A short helix that exposes leucine and isoleucine side chains, with charged residues close by, poses a double problem for a binder. The binder has to shield the oily surface from water while leaving the neighbouring charges either solvated or paired. Here that helix belongs to an ADF-H domain-containing protein from Schistosoma, and its partner is a 63-residue minibinder.

Target sequence: MSSGIKPSAKCEATYKELKMDHCHRYILFKIVNNQIDVIKIAPRGETISQFQDEVMKHQHTGCYGVLDYECEGVKGSNLIYFSLVSDSAPLIARILHATTRMTLKSSFDGIKTDIEAHDINELMEKLKTSSATDKRKIR

Starting binder: QRLSRRQERRFVREYARVAVRSGLRPSRAEIEEHLRIVNLAPDQIQEVAPAIIREIERLRRAQ

Predicted complex (target, then binder):
């Protein structure tokens, strides 16, 4: 058997639940034992602070996620794919992370925004910028 | 696993981008080890490893 790092079947399945059924706030993924797997499925009630704390746990090994982002007062969802790995992570971890992120993304049809971040503050800032520009760009 | 030519170019670019961002020039042996970890086919490792080295040097010269 010869295979590179591939998403488990659970990655696409949980993404489809989030996209079609709107049942999750976000899903986190990580490379585990040479496979991309689901490590967290978050309910829609999870706060942004809880999201930040959870994602920070994984910045030194790297993680990916899909977030169903809602702006206050705006109906609908904005599906965001993101990746986070700290610049202080081991070189091999950063390489695996960078070379695998597009393979995982290709499993996710309908992603509106793709964010690559190297620390939690960068990720949170890019999420806010993406949210703030949806309707205000019409001018 | 065997990459298409487009996937190979993307892999080489992303690897080199990480190395340059980190201020590193990995040895040929280190690169081959990383390529084995991502389960790249052995014959393709011999093609990709030197391509990564060339891309790292190209990116450094462009700075």
């Amino acid at each position: 058997m010869s295979s590179g790092i591939k998403p488990s079947a659970k990655c696409e399945a949980t993404y489809k639940e989030l996209k079609m059924d709107h049942c999750h706030r976000y899903i986190l993924f990580k490379i585990v034992n040479n496979q991309i797997d689901v490590i967290k499925i978050a309910p829609r009630g999870e706060t942004i602070s809880q999201f930040q704390d959870e994602v920070m746990k994984h910045q030194h090994t790297g993680c990916y996620g899909v977030l169903d982002y809602e702006c206050e007062g705006v109906k609908g969802s904005n599906l965001i794919y993101f990746s986070l790995v700290s610049d202080s992570a081991p070189l091999i971890a950063r390489i695996l992370h960078a070379t695998t992120r597009m393979t995982l993304k290709s499993s996710f049809d309908g992603i509106k925004t793709d964010i690559e971040a190297h620390d939690i503050n960068e990720l949170m800032e890019k999420l806010k910028t993406s949210s703030a520009t949806d309707k205000r760009k019409i001018r | 696993q065997r990459l298409s030519r487009r996937q190979e170019r993307r892999f080489v670019r992303e690897y080199a981008r990480v190395a340059v961002r980190s201020g590193l020039r990995p040895s040929r042996a280190e690169i081959e080890e990383h390529l084995r970890i991502v389960n790249l086919a052995p014959d393709q490792i011999q093609e990709v490893a030197p391509a990564i080295i060339r891309e790292i040097e190209r990116l450094r010269r462009a700075q």

All structures and binding outcomes here are computational estimates, and none has been measured.

In the starting model, the binder's first two helices lie against the target's helical patch, from Leu91 to Thr99. Alongside it, binder Arg17 and Arg21 form salt bridges with target Glu116 and Asp87, respectively. Each step makes one mutation in the best design so far and is compared with that design.

The first step changes phenylalanine 11 to tyrosine in the binder's first helix, where the ring rests on target Thr99. Computed binding stays about the same. The tyrosine also lies against Thr99, so the added hydroxyl seems to be accommodated without benefit. Phe11 stays.

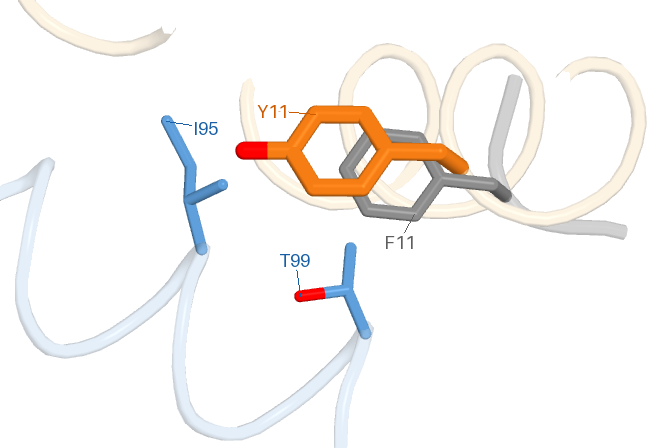
Phenylalanine 11 to tyrosine, with the old side chain in gray, the new one in orange, and target Ile95 and Thr99 in blue. The close-ups each come from a single predicted structure, whose polar contacts are dashed; a bond that most other predictions lack is treated as absent in the text.

At the same contact with target Thr99, the next mutation is phenylalanine 11 to lysine. This variant ranks lower and is dropped. It has no reliable placement on the target, so new contacts cannot be described, but a flexible, charged chain is plausibly a poor substitute for a nonpolar ring here.

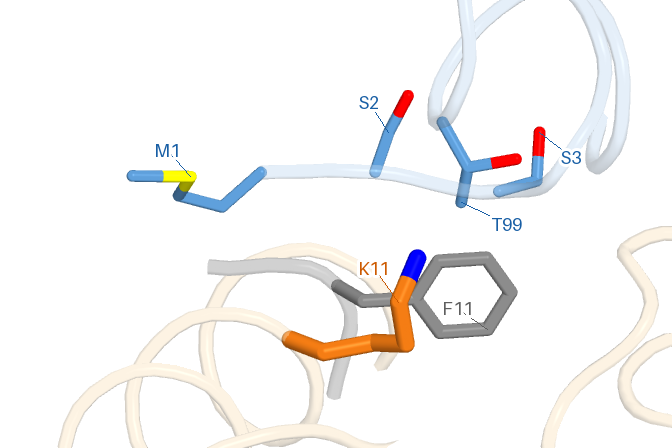
Phenylalanine 11 to lysine, with target Met1, Ser2, Ser3 and Thr99.

Changing phenylalanine 11 to leucine swaps the ring on target Thr99 for a smaller, branched hydrocarbon. The ranking hardly moves, and the starting design remains the reference. Leu11 only grazes Thr99, while binder Arg21 gains a hydrogen bond to target His118 and loses its packing against Asp87. An aromatic ring is apparently not essential at position 11.

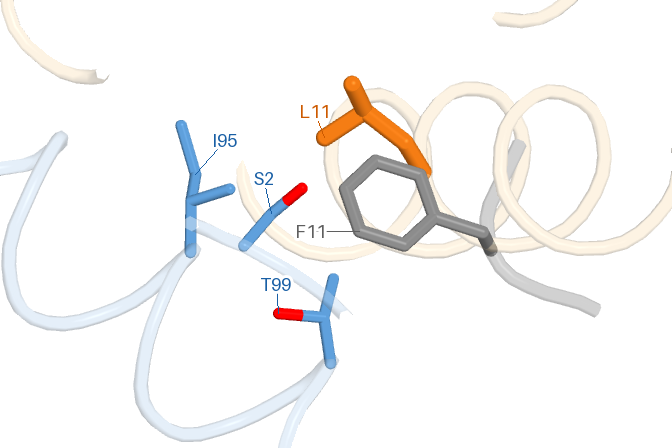
Phenylalanine 11 to leucine, with target Ser2, Ile95 and Thr99.

One residue earlier in the helix, arginine 10 to phenylalanine replaces a side chain that leans on target Met102. Computed binding goes up, making this the best design so far. Phe10 lies against target Ser2 and Thr99. Binder Glu14 now touches Thr99 and no longer sits near the like charge of target Glu116, and binder Pro26 reaches target Leu91. Binder Arg21 again trades packing against Asp87 for a hydrogen bond to His118. The gain may come from the ring itself, from these wider adjustments, or from both.

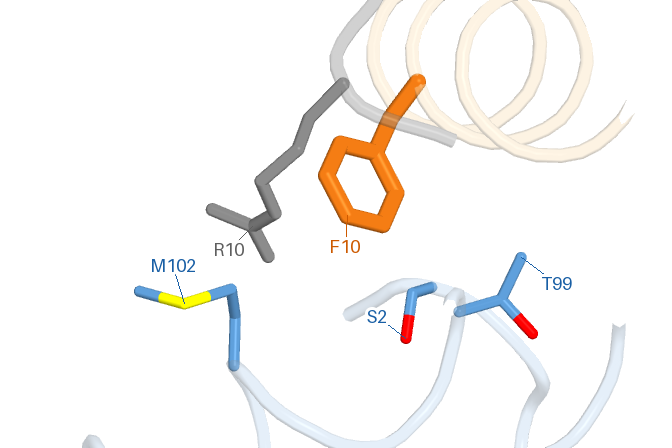
Arginine 10 to phenylalanine, with target Ser2, Thr99 and Met102.

With Phe10 carried forward, the next step takes serine 22 to phenylalanine at the end of the first helix, where the serine hydrogen-bonds to target Arg94. The mutation is predicted to impair binding severely and is discarded. No dependable pose emerges. The hydrogen-bonding hydroxyl is gone, and a large ring may also be too bulky for this spot.

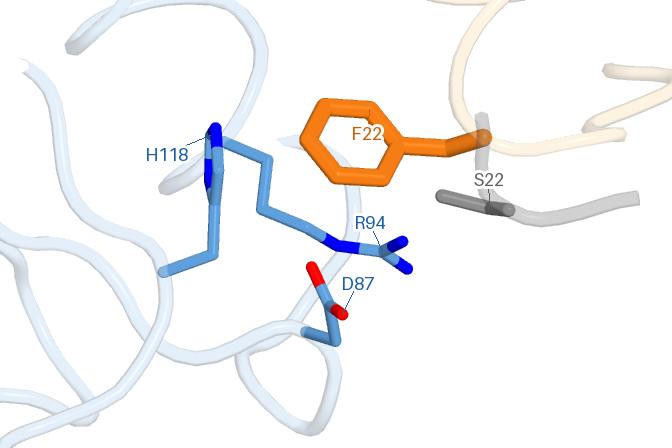
Serine 22 to phenylalanine, with target Asp87, Arg94 and His118.

Phenylalanine 11 to histidine puts a smaller, more polar ring at the contact with target Thr99. The design ranks far lower, so Phe11 is retained. The binder's placement becomes uncertain. Since tyrosine and leucine are tolerated while lysine and histidine are not, hydrophobic surface probably matters more here than ring shape, although only histidine is tested beside Phe10.

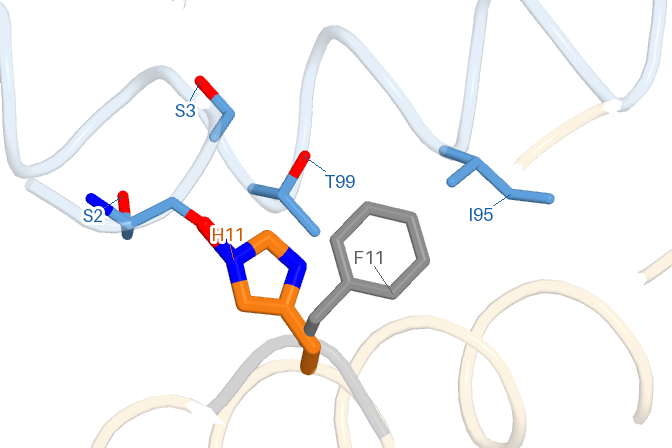
Phenylalanine 11 to histidine, with target Ser2, Ser3, Ile95 and Thr99.

In the loop that precedes the first helix, leucine 3 to phenylalanine alters a residue with no consistent target contact. Computed binding rises sharply, and Phe3 joins Phe10 in the best design so far. The new ring makes no consistent contact either, so the contacts do not explain this result.

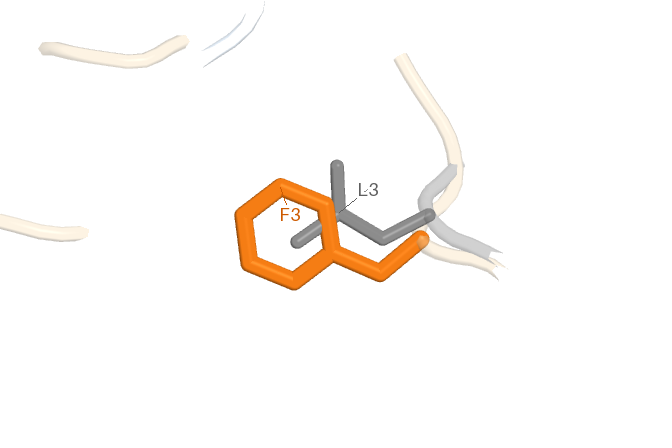
Leucine 3 to phenylalanine, with no target residue near enough to be drawn.

Serine 22 to glycine removes the side chain that hydrogen-bonds to target Arg94. Predicted binding is essentially unchanged, and the serine stays. Glycine makes only a glancing contact with Arg94. The hydrogen bond therefore looks dispensable, which points to bulk as the likelier problem with phenylalanine at this position.

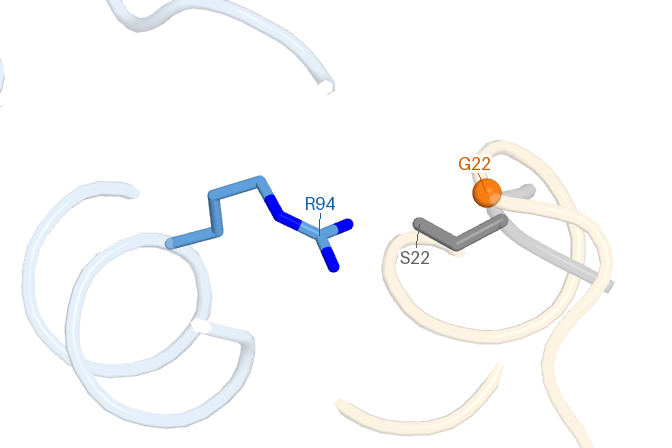
Serine 22 to glycine, with target Arg94.

Tyrosine 15 to tryptophan enlarges a first-helix ring that, in the best design so far, covers target Leu91 and Ile95. Computed binding goes down steeply, and the mutation is rejected. Trp15 keeps only the Ile95 contact. Binder Phe11 also loses a contact with Ile95, and Pro26 comes away from Leu91, suggesting that the larger ring disturbs the fit of its neighbours.

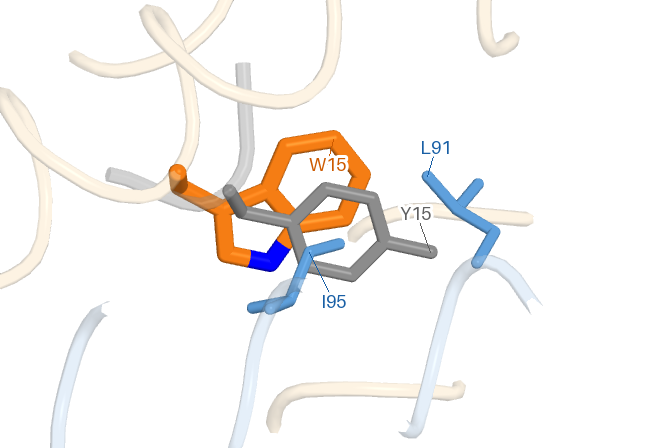
Tyrosine 15 to tryptophan, with target Leu91 and Ile95.

Next door, glutamate 14 to tryptophan replaces an acidic side chain lying against target Thr99. This variant ranks far lower and is set aside. It cannot be placed on the target with confidence. Binder Phe10 and Phe11 already gather around Thr99, so there may be no room for another large ring.

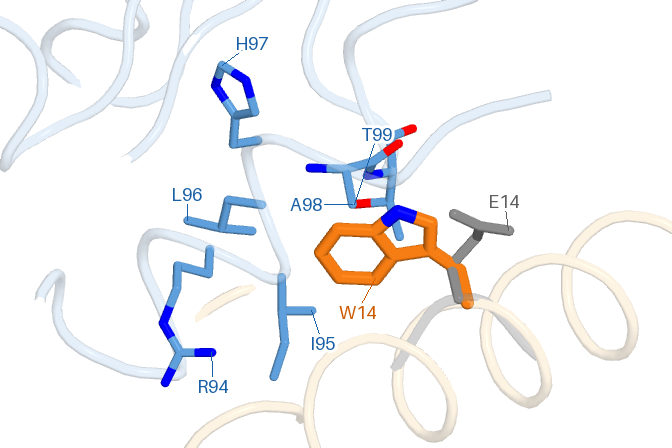
Glutamate 14 to tryptophan, overlaid on the earlier design's pose, with target Arg94, Ile95, Leu96, His97, Ala98 and Thr99.

Near the start of the first helix, arginine 6 to isoleucine changes a residue that touches target Met1. The two designs rank about level, so Arg6 remains. Isoleucine touches Met1 as well, implying that this contact does not depend on a positive charge.

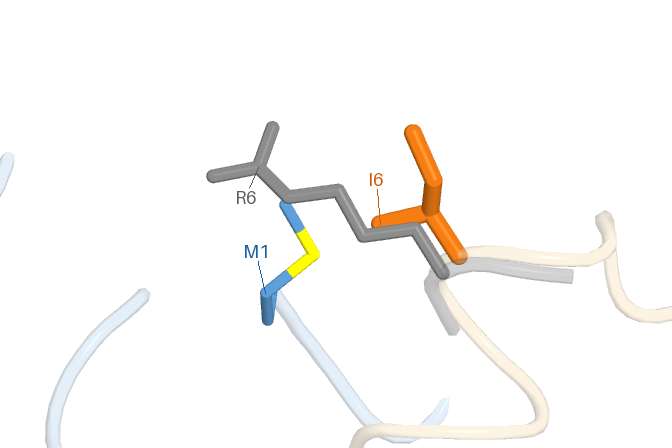
Arginine 6 to isoleucine, with target Met1.

On the binder's second helix, histidine 34 to tryptophan alters a ring seated against target Leu91 and Ile92. Predicted binding falls a long way, and His34 is kept. The model gives no trustworthy arrangement for this complex. Tryptophan offers more nonpolar surface, but it probably cannot fit where the compact histidine does.

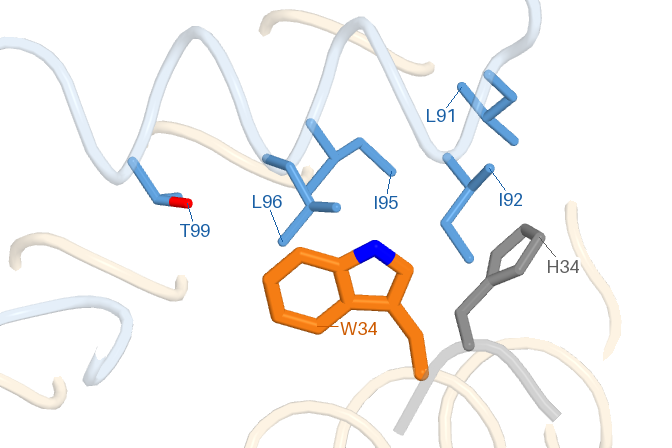
Histidine 34 to tryptophan, with target Leu91, Ile92, Ile95, Leu96 and Thr99.

Tyrosine 15 to glutamine exchanges the ring over target Leu91 and Ile95 for a flexible amide. The change is predicted to impair binding greatly and is not carried forward. No well-defined pose results. Glutamine likely offers too little nonpolar surface, and together with the tryptophan result this suggests that position 15 is sensitive to both size and chemistry.

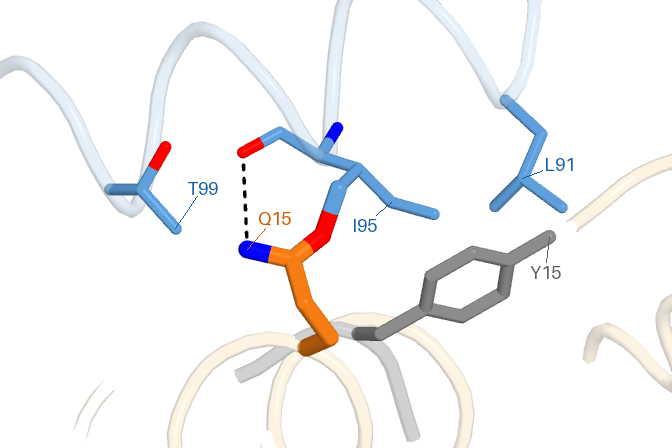
Tyrosine 15 to glutamine, with target Leu91, Ile95 and Thr99.

Glutamine 7 to glutamate adds a negative charge early in the first helix, where the glutamine just brushes target Met1 and Ser2. Computed binding holds steady, and Gln7 stays. Glu7 settles against Met1, but that contact at the target's chain end appears to be worth little.

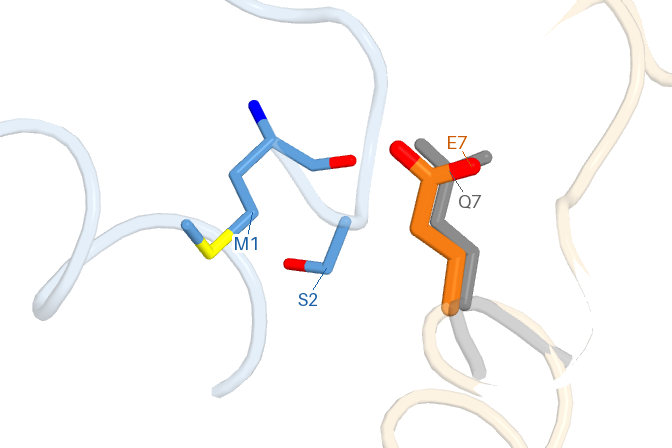
Glutamine 7 to glutamate, with target Met1 and Ser2.

Arginine 6 to tryptophan revisits the neighbouring contact with target Met1. The variant ranks about the same and is not adopted. Tryptophan also rests on Met1. With charged, branched and aromatic side chains all faring alike, position 6 seems to have little influence.

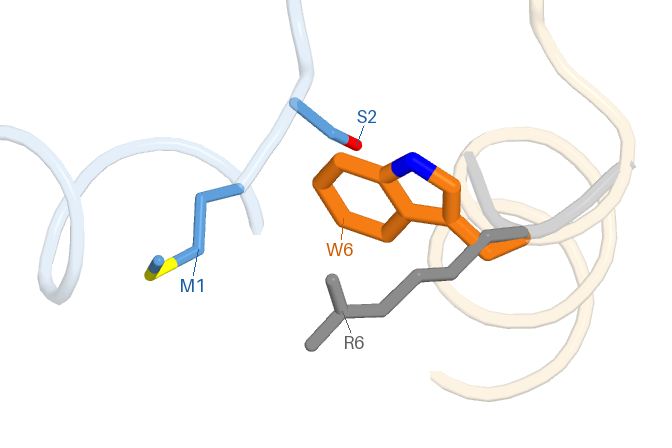
Arginine 6 to tryptophan, with target Met1 and Ser2.

In the loop between the first two helices, leucine 24 to aspartate puts a charge in place of a hydrocarbon that touches target Leu91. The mutation is predicted to improve binding, and the variant becomes the best design so far. Asp24 keeps the Leu91 contact and adds a salt bridge to target Arg94. The likely reason for the gain is that a short acidic side chain at the border of the oily patch can pair with the arginine without giving up its packing.

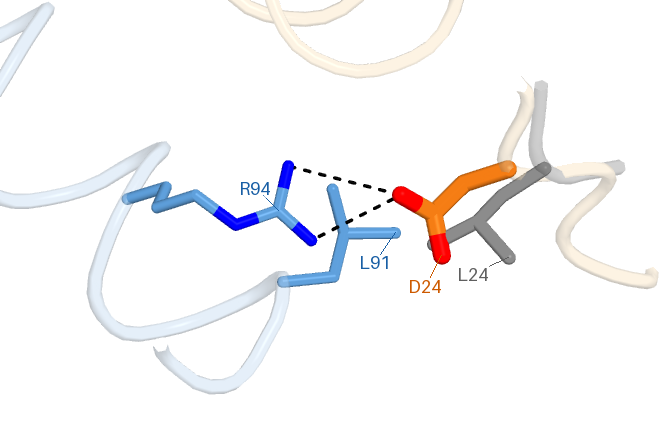
Leucine 24 to aspartate, with target Leu91 and Arg94.

With Asp24 in place, arginine 17 to alanine trims the first-helix side chain that forms a salt bridge with target Glu116. There is no appreciable change in rank, and Arg17 is retained. Alanine has no lasting contact with the target. Salt bridges compete with the hydration of both charges, which may be why this one can be lost at little cost.

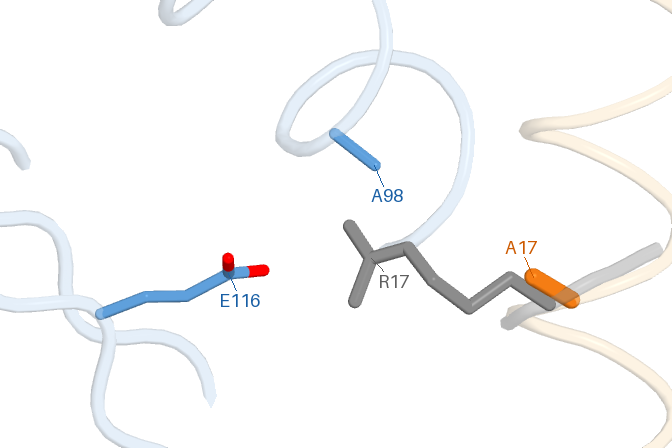
Arginine 17 to alanine, with target Ala98 and Glu116.

The best design of the series combines arginine 10 to phenylalanine, leucine 3 to phenylalanine and leucine 24 to aspartate. It ranks far higher than the start, and its interface is predicted with confidence.

Final binder: QRFSRRQERFFVREYARVAVRSGDRPSRAEIEEHLRIVNLAPDQIQEVAPAIIREIERLRRAQ

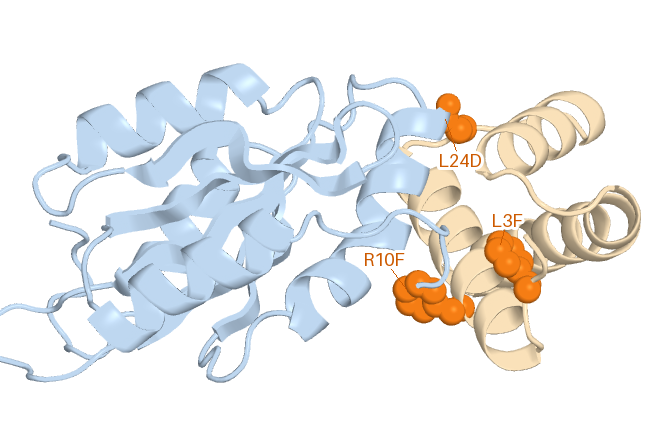
The whole final complex, with the target in pale blue, the binder in pale orange, and the changed side chains Phe3, Phe10 and Asp24 as orange spheres.

For this target, the predictions favor a closely fitted, largely nonpolar cover over the exposed helix. Binder Tyr15 spans target Leu91 and Ile95 and is strongly preferred to tryptophan or glutamine, while the compact His34 meets Leu91 and Ile92. Around target Thr99, binder position 10 does better with phenylalanine than arginine, and position 11 accepts phenylalanine, tyrosine or leucine but disfavors lysine and histidine. Binder Val18, Pro26 and Ile37 complete the cover, and Arg21 engages target Asp87 and His118, though these positions are untested.

At the rim, the predictions favor aspartate at binder position 24, paired with target Arg94, and a small residue at position 22. They also favor phenylalanine at position 3, for reasons the contacts do not reveal. Positions 6, 7 and 17 tolerate the changes tried. The main thing to avoid is extra bulk along the central patch: tryptophan at 14, 15 or 34 and phenylalanine at 22 each lower computed binding sharply.